Client: Which surface of the target does this minibinder cover?

The target is the ferredoxin subunit of a non-heme iron oxygenase from a Verrucomicrobiota bacterium: MPQRHVLTTLGNLPPGTAKAFDVGGKRIACFNAGGRIFAIDDACPHDGAPLSEGSLAGTTLTCPWHEAEFDVTCGKVLCPPAVEDVKAYPVFVTGDSIEVEF

The starting binder has 88 residues: LRVLERKLRFAERQYRIAKRTNRPEDIRRALERIARELRKAAGEYPELEGLIRFIDRLIRGGILILETLEIAIKFLEGIIERYRRAAQ

Structure prediction before any mutation:
Amino acid sequence: MPQRHVLTTLGNLPPGTAKAFDVGGKRIACFNAGGRIFAIDDACPHDGAPLSEGSLAGTTLTCPWHEAEFDVTCGKVLCPPAVEDVKAYPVFVTGDSIEVEF
Amino acid sequence: LRVLERKLRFAERQYRIAKRTNRPEDIRRALERIARELRKAAGEYPELEGLIRFIDRLIRGGILILETLEIAIKFLEGIIERYRRAAQ
Repeated sequence: MPQRHVLTTLGNLPPGTAKAFDVGGKRIACFNAGGRIFAIDDACPHDGAPLSEGSLAGTTLTCPWHEAEFDVTCGKVLCPPAVEDVKAYPVFVTGDSIEVEF
Repeated sequence: LRVLERKLRFAERQYRIAKRTNRPEDIRRALERIARELRKAAGEYPELEGLIRFIDRLIRGGILILETLEIAIKFLEGIIERYRRAAQ
């Protein structure tokens, strides 16, 4: 059965910020894009770069190492050198708590 | 979708031409030709814009190796596959 994993609180993830969390055996990048919360695998599928350290413009994330681009809402790759999507996870906000399901 | 498939075949042909010599000049020419063809379809297929940006960066940065063409082709294949699934 999928399980809920607590990542952090809304106060710890202000709009326009991202952080990586180790939960449930995964490293997950969590993004606050203008008040909307998204979660993807932290490792870029091209080279393993930490996507949580990339640049976010709207919902378009640019990988910090080789500038692959992704849509954080769904994990879709938008620009090479990555050629594969990154896995995105359902996010739930319960009160102040940010949780992911996997 | 047939438009994207023609662009893929065009890109594959440019790759084979550049591969024969594996010279940076020939790889640059292949990248330039591919980008020009992709721009013709970008209005209808906005998903091509990221690929075009990638190719333009390679040309500008002088990263002229066969692997860059292989990446570009693989990315275009991914776009086409997403459209095929959406048509189901």

Consultant: Mostly a loop, where the target's Val77, Leu78, Cys79, Pro80, Pro81 and Val83 form a nonpolar patch. The binder covers it with Phe54 from helix 3 and Ile71, Lys74 and Phe75 from helix 4. Around it, binder Arg53, Arg57 and Arg82 pair with target Glu69, Glu67 and Asp85, respectively. All structures here are computed, and each effect comes from comparing predicted interfaces rather than from measurement.

Client: The first trial is L51H with F54I. In helix 3, Leu51 grazes target Leu78 and Pro80, while Phe54 rests on Pro80 and Pro81. Is it true that binding would be unaffected?

Consultant: No, predicted binding drops sharply. No reliable bound arrangement emerges. Losing a flat ring against the prolines may matter, but so may making position 51 polar.

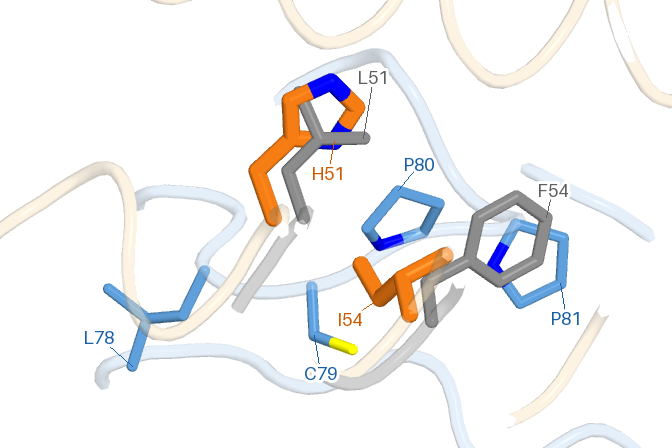
L51H and F54I overlaid on the earlier pose by target Leu78 to Pro81, with old side chains gray, new ones orange and target residues blue. Dashes in these pictures mark polar contacts in a single prediction; the text follows the consensus of the predictions, so the two can differ.

Client: Binder Arg57 pairs with target Glu67; Arg82 pairs with target Asp85 and leans on Lys76. Evaluate R57K with R82I: better binder, worse, or equivalent?

Consultant: A worse binder, as predicted. Lys57 keeps its salt bridge, but Ile82 only brushes target Lys76. The lost pairing with Asp85 is the likelier cost.

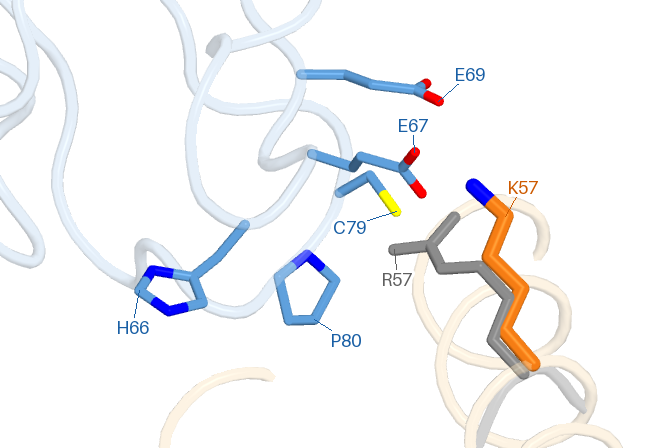
R57K near target Glu67, Glu69 and Pro80.

Client: L51F and F54M replace the leucine and phenylalanine beside target Pro80. Is binding tightened or loosened?

Consultant: Greatly loosened, by the look of the prediction, which cannot place the binder with confidence. Extra bulk at 51 could disturb packing, and flexible methionine may cover the prolines less well.

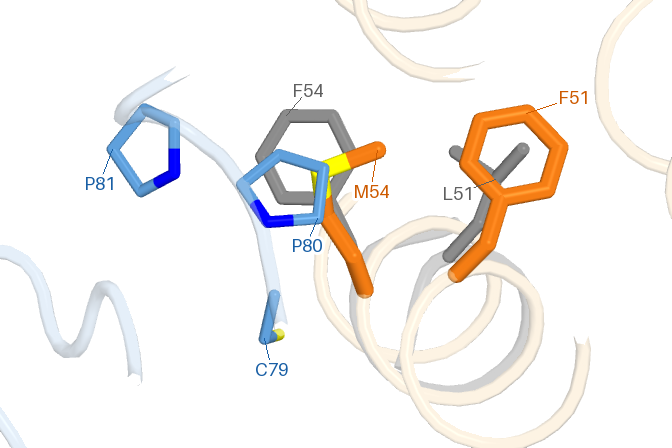
L51F and F54M overlaid on the earlier pose by target Cys79, Pro80 and Pro81.

Client: Binder Leu51 skims target Leu78 and Pro80, and Ile71 sits against Pro81. True or false: L51R with I71E would outperform the working design.

Consultant: False, it is expected to underperform badly, with no dependable docking. Both mutations bring charge near a nonpolar patch, where shedding water is probably costly.

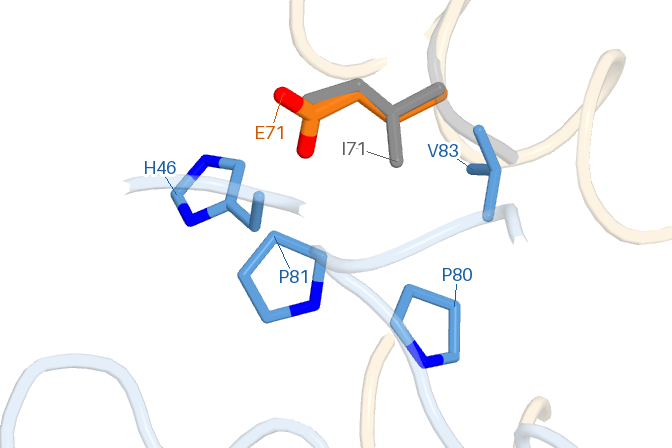
I71E overlaid on the earlier pose by target Pro80, Pro81 and Val83.

Client: Binder Phe75 lies across target Val77 through Pro80 and Val83, while Leu51 touches that loop lightly. Which direction does affinity move with L51A and F75M?

Consultant: Steeply downward in the prediction, and the binder's placement becomes uncertain. Both side chains shrink, plausibly leaving too little nonpolar packing.

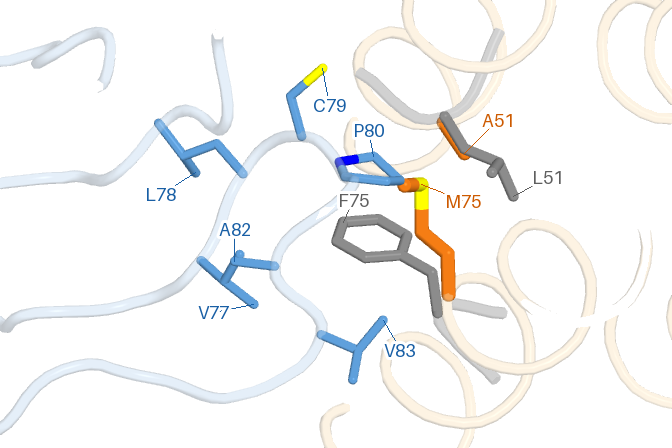
L51A and F75M overlaid on the earlier pose by target Val77 to Pro80 and Val83.

Client: Binder Ala11 in helix 1 and Leu58 in helix 3 make no lasting target contact. Is it true that A11V with L58E would leave binding unaffected?

Consultant: No, predicted binding rises, and both mutations enter the working design. Neither new residue steadily touches the target, though binder Ile71 now also reaches target Pro80. The helices may settle differently, but the contacts do not really explain the gain.

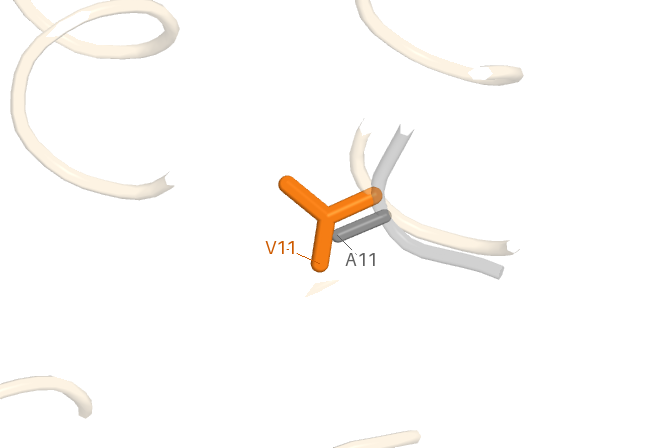
A11V, with no target residue close enough to draw.

Client: Binder Leu51 now grazes only target Pro80, and Phe54 still covers both prolines. Evaluate L51M with F54K: better, worse, or equivalent?

Consultant: A far worse binder, as modelled, without a trustworthy pose. Proline rings offer lysine no charge partner, which may be the trouble, although Met51 could contribute.

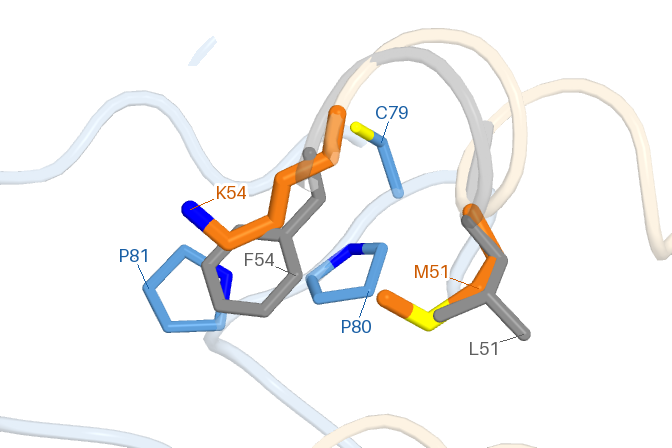
L51M and F54K near target Cys79, Pro80 and Pro81.

Client: In helix 4, Phe75 covers the nonpolar patch and Arg82 meets target Lys76 and Asp85. With F75W and R82H, is binding tightened or loosened?

Consultant: Much loosened, going by the prediction, and no clear complex forms. Tryptophan may be too large here, while histidine, short and mostly neutral, is probably a poor partner for Asp85.

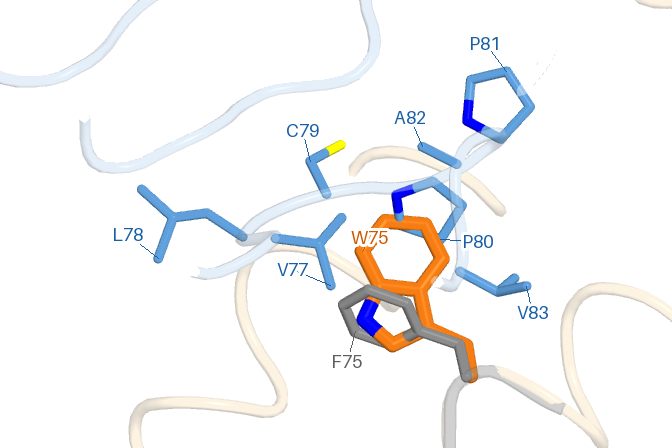
F75W overlaid on the earlier pose by target Val77 to Val83.

Client: Back at binder Leu51 and Phe54, beside the target's prolines, true or false: L51F with F54H would outperform the working design.

Consultant: False, it is predicted to fall far short, with its position unresolved. Histidine keeps a ring but is more polar, and Phe51 may crowd its neighbors; either could be responsible.

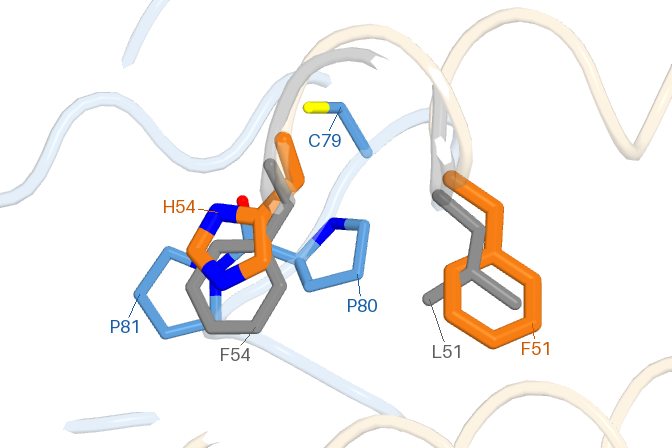
L51F and F54H near target Cys79, Pro80 and Pro81.

Client: Ala41 in helix 2 has no stable target contact, and Phe54 lies on the target's prolines. Which direction does affinity move with A41T and F54Y?

Consultant: Nowhere much; predicted affinity stays about level, and the working design is unchanged. Tyr54 covers the same prolines and Thr41 finds no steady partner. Keeping the six-membered aromatic ring seems to preserve the packing.

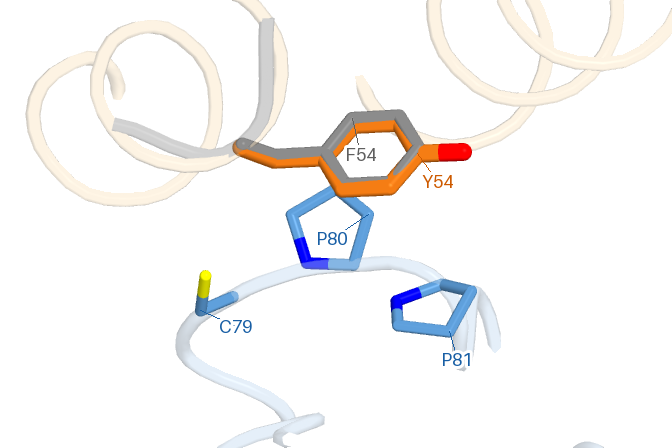
F54Y near target Cys79, Pro80 and Pro81.

Client: Gly61 in helix 3 has no regular target partner, while Arg82 meets target Lys76 and Asp85. Is it true that G61R with R82K would leave binding unaffected?

Consultant: No, binding is expected to rise, and both mutations join the working design. Arg61 forms a salt bridge with target Glu67, alongside binder Arg57. Lys82 keeps the Asp85 pairing but gives up the packing on Lys76. The added bridge is the likely benefit, though this trial does not isolate it.

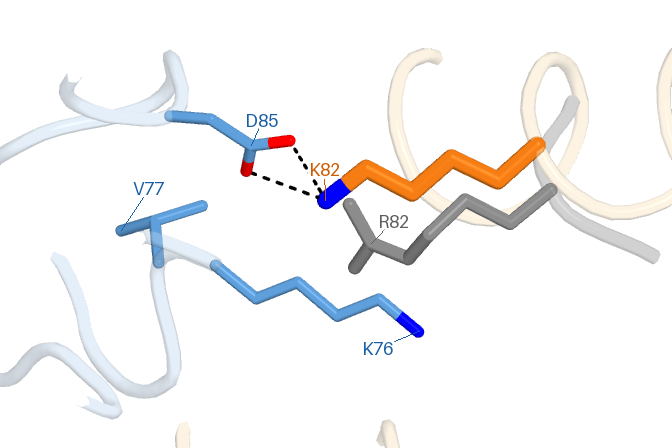
R82K near target Lys76, Val77 and Asp85.

Client: Binder Arg57 pairs with target Glu67 and now hydrogen-bonds to the Pro80 backbone; Phe75 spans the nonpolar patch. Evaluate R57A with F75L: better, worse, or equivalent?

Consultant: Far worse by prediction, with no convincing placement. Alanine can make neither polar interaction and leucine lacks the broad ring, so both helices probably lose grip.

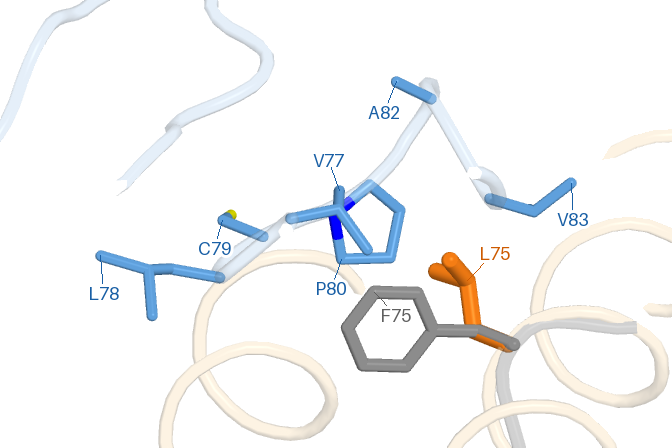
F75L overlaid on the earlier pose by target Val77 to Pro80 and Val83.

Client: Binder Phe54 covers the target's prolines, and Phe75 covers Val77 through Pro80 and Val83. With F54M and F75Y, is binding tightened or loosened?

Consultant: Loosened, by the look of the model. Met54 still meets both prolines, and Tyr75 hydrogen-bonds to the backbone of target Leu78 and Cys79 but stops packing against Leu78. Binder Arg57 and Ile71 also lose their contacts with target Pro80. The new hydrogen bonds apparently do not repay those losses.

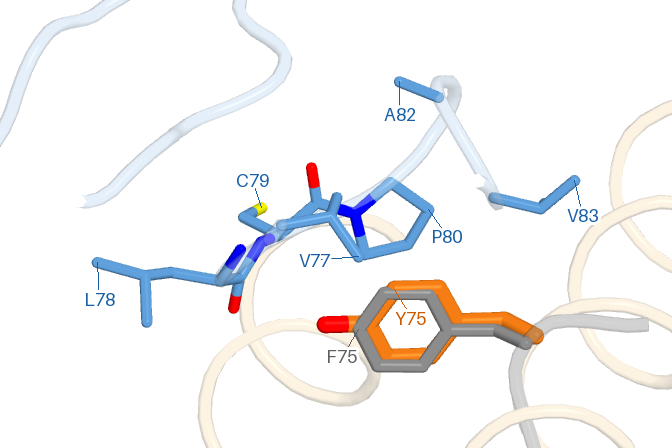
F75Y near target Val77 to Pro80 and Val83.

Client: Take binder Arg57, on target Glu67 and Pro80, and Phe75, on the nonpolar patch. True or false: R57A with F75M would outperform the working design.

Consultant: False, computed binding is far weaker, and no pose is credible. Methionine is nonpolar, but that seems insufficient with the arginine also gone.

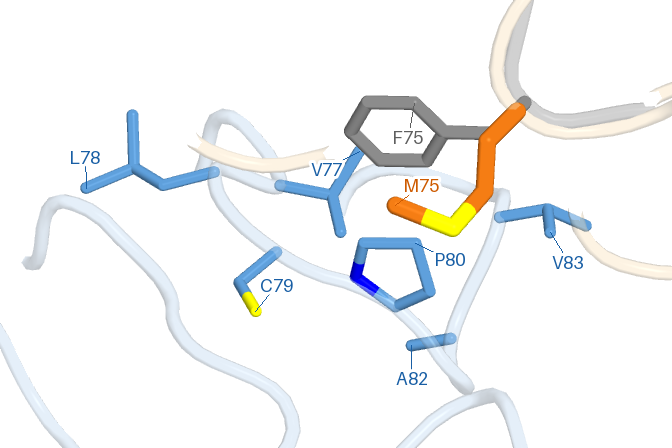
F75M overlaid on the earlier pose by target Val77 to Pro80 and Val83.

Client: Gly50 in helix 3 just reaches target Leu78, Cys79 and Pro80, which binder Phe75 also covers. Which direction does affinity move with G50Y and F75I?

Consultant: Far downward, as predicted, leaving the docking in doubt. Tyrosine may not fit where glycine approaches the loop, and branched isoleucine may be a poor substitute for a flat ring.

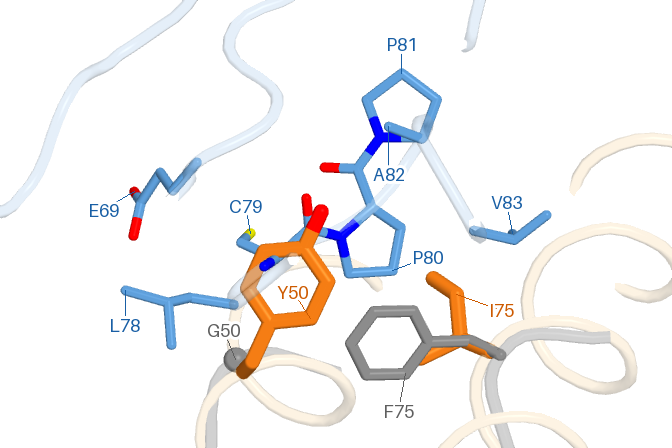
G50Y and F75I overlaid on the earlier pose by target Glu69 and Leu78 to Val83.

Client: Binder Arg61 and Lys82 pair with target Glu67 and Asp85. Is it true that R61E with K82E would leave binding unaffected?

Consultant: No, predicted binding drops. Each new glutamate sits near the acid its predecessor paired with. Glu82 gains a salt bridge to target Lys76, but repulsion and the lost pairings presumably outweigh it.

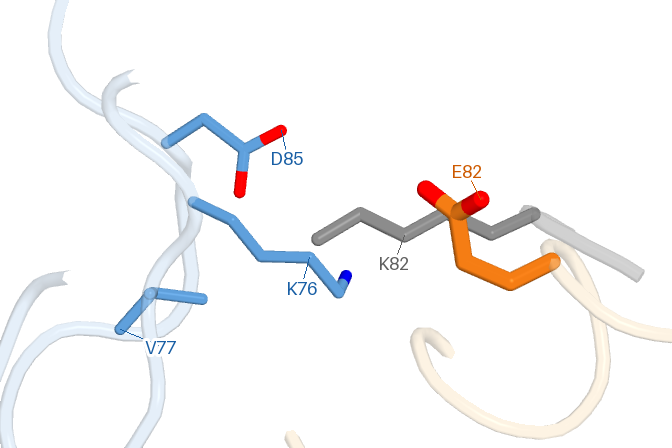
K82E near target Lys76, Val77 and Asp85.

Client: F54K and F75M replace the rings on the target's prolines and the adjoining nonpolar stretch. Better binder, worse, or equivalent?

Consultant: Much worse in the model, which finds no secure fit. Removing both rings while adding a charge likely undermines the center of the interface.

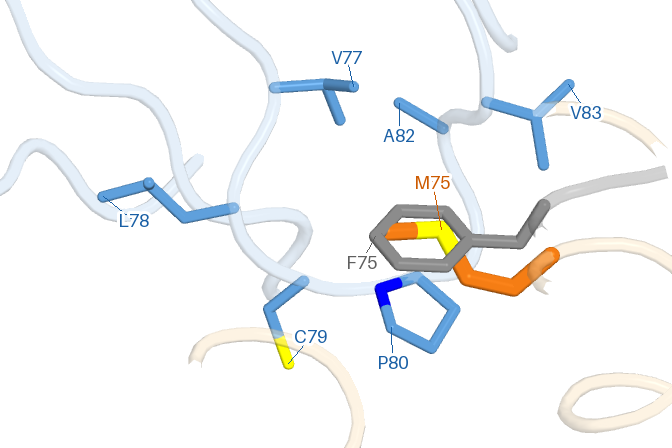
F75M near target Val77 to Pro80 and Val83.

Client: In helix 3, Arg53 and Arg61 pair with target Glu69 and Glu67. With R53M and R61Y, is binding tightened or loosened?

Consultant: Loosened, the prediction suggests. Met53 settles against target Cys79 and Tyr61 only grazes Glu67. Those contacts appear to be worth less than the salt bridges they replace.

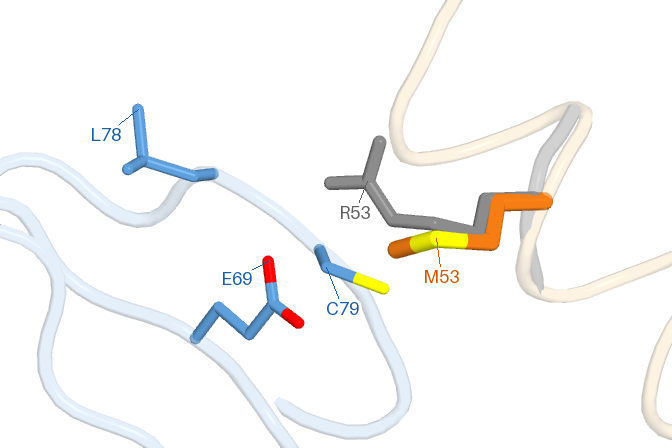
R53M near target Glu69, Leu78 and Cys79.

Client: Binder Phe54 rests on the target's prolines and Phe75 across the nonpolar patch. True or false: F54Y with F75L would outperform the working design.

Consultant: False, it is expected to do far worse, with no reliable complex. Since Tyr54 is tolerated alongside A41T, suspicion falls on Leu75, although that comparison involves an earlier working design.

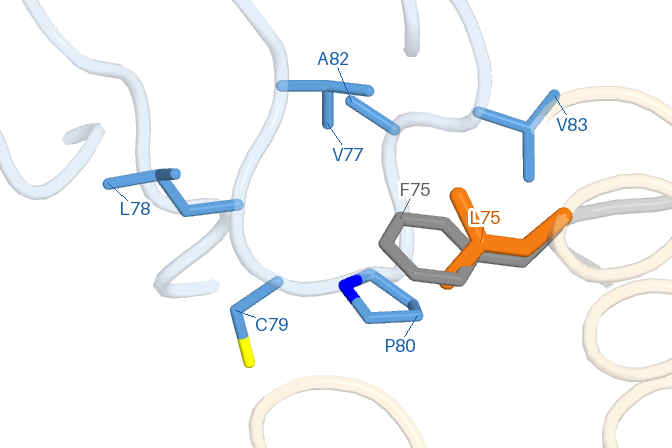
F75L near target Val77 to Pro80 and Val83.

Client: Which design comes out best overall?

Consultant: The one carrying A11V, L58E, G61R and R82K. It is predicted to bind far better than the start, with a confidently modelled interface.

Its sequence is: LRVLERKLRFVERQYRIAKRTNRPEDIRRALERIARELRKAAGEYPELEGLIRFIDREIRRGILILETLEIAIKFLEGIIEKYRRAAQ

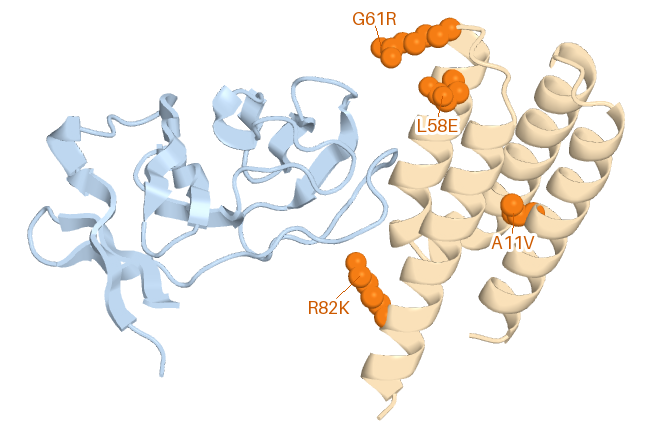
The final complex, with the target pale blue, the binder pale orange and side chains that differ from the start as orange spheres.

Client: What does this target want from a binder?

Consultant: The predictions favor aromatic rings on the target's nonpolar loop: phenylalanine at binder position 75, and phenylalanine or tyrosine at 54 against target Pro80 and Pro81. Binder Ile71 adds packing on those prolines, and Lys74 on target Val83.

Around that center, they favor positive side chains facing the target's acids: binder Arg53 for Glu69, Arg57 and Arg61 for Glu67, and lysine or arginine at 82 for Asp85. Binder Val11 and Glu58 are favored as a pair, for unclear reasons.

They disfavor charge at binder positions 54 and 71, replacements for Phe75, and neutral or acidic residues opposite the target's acids. Keeping binder Gly50 and Leu51 looks prudent too. Because every mutation comes paired with another, each single-position preference remains an inference.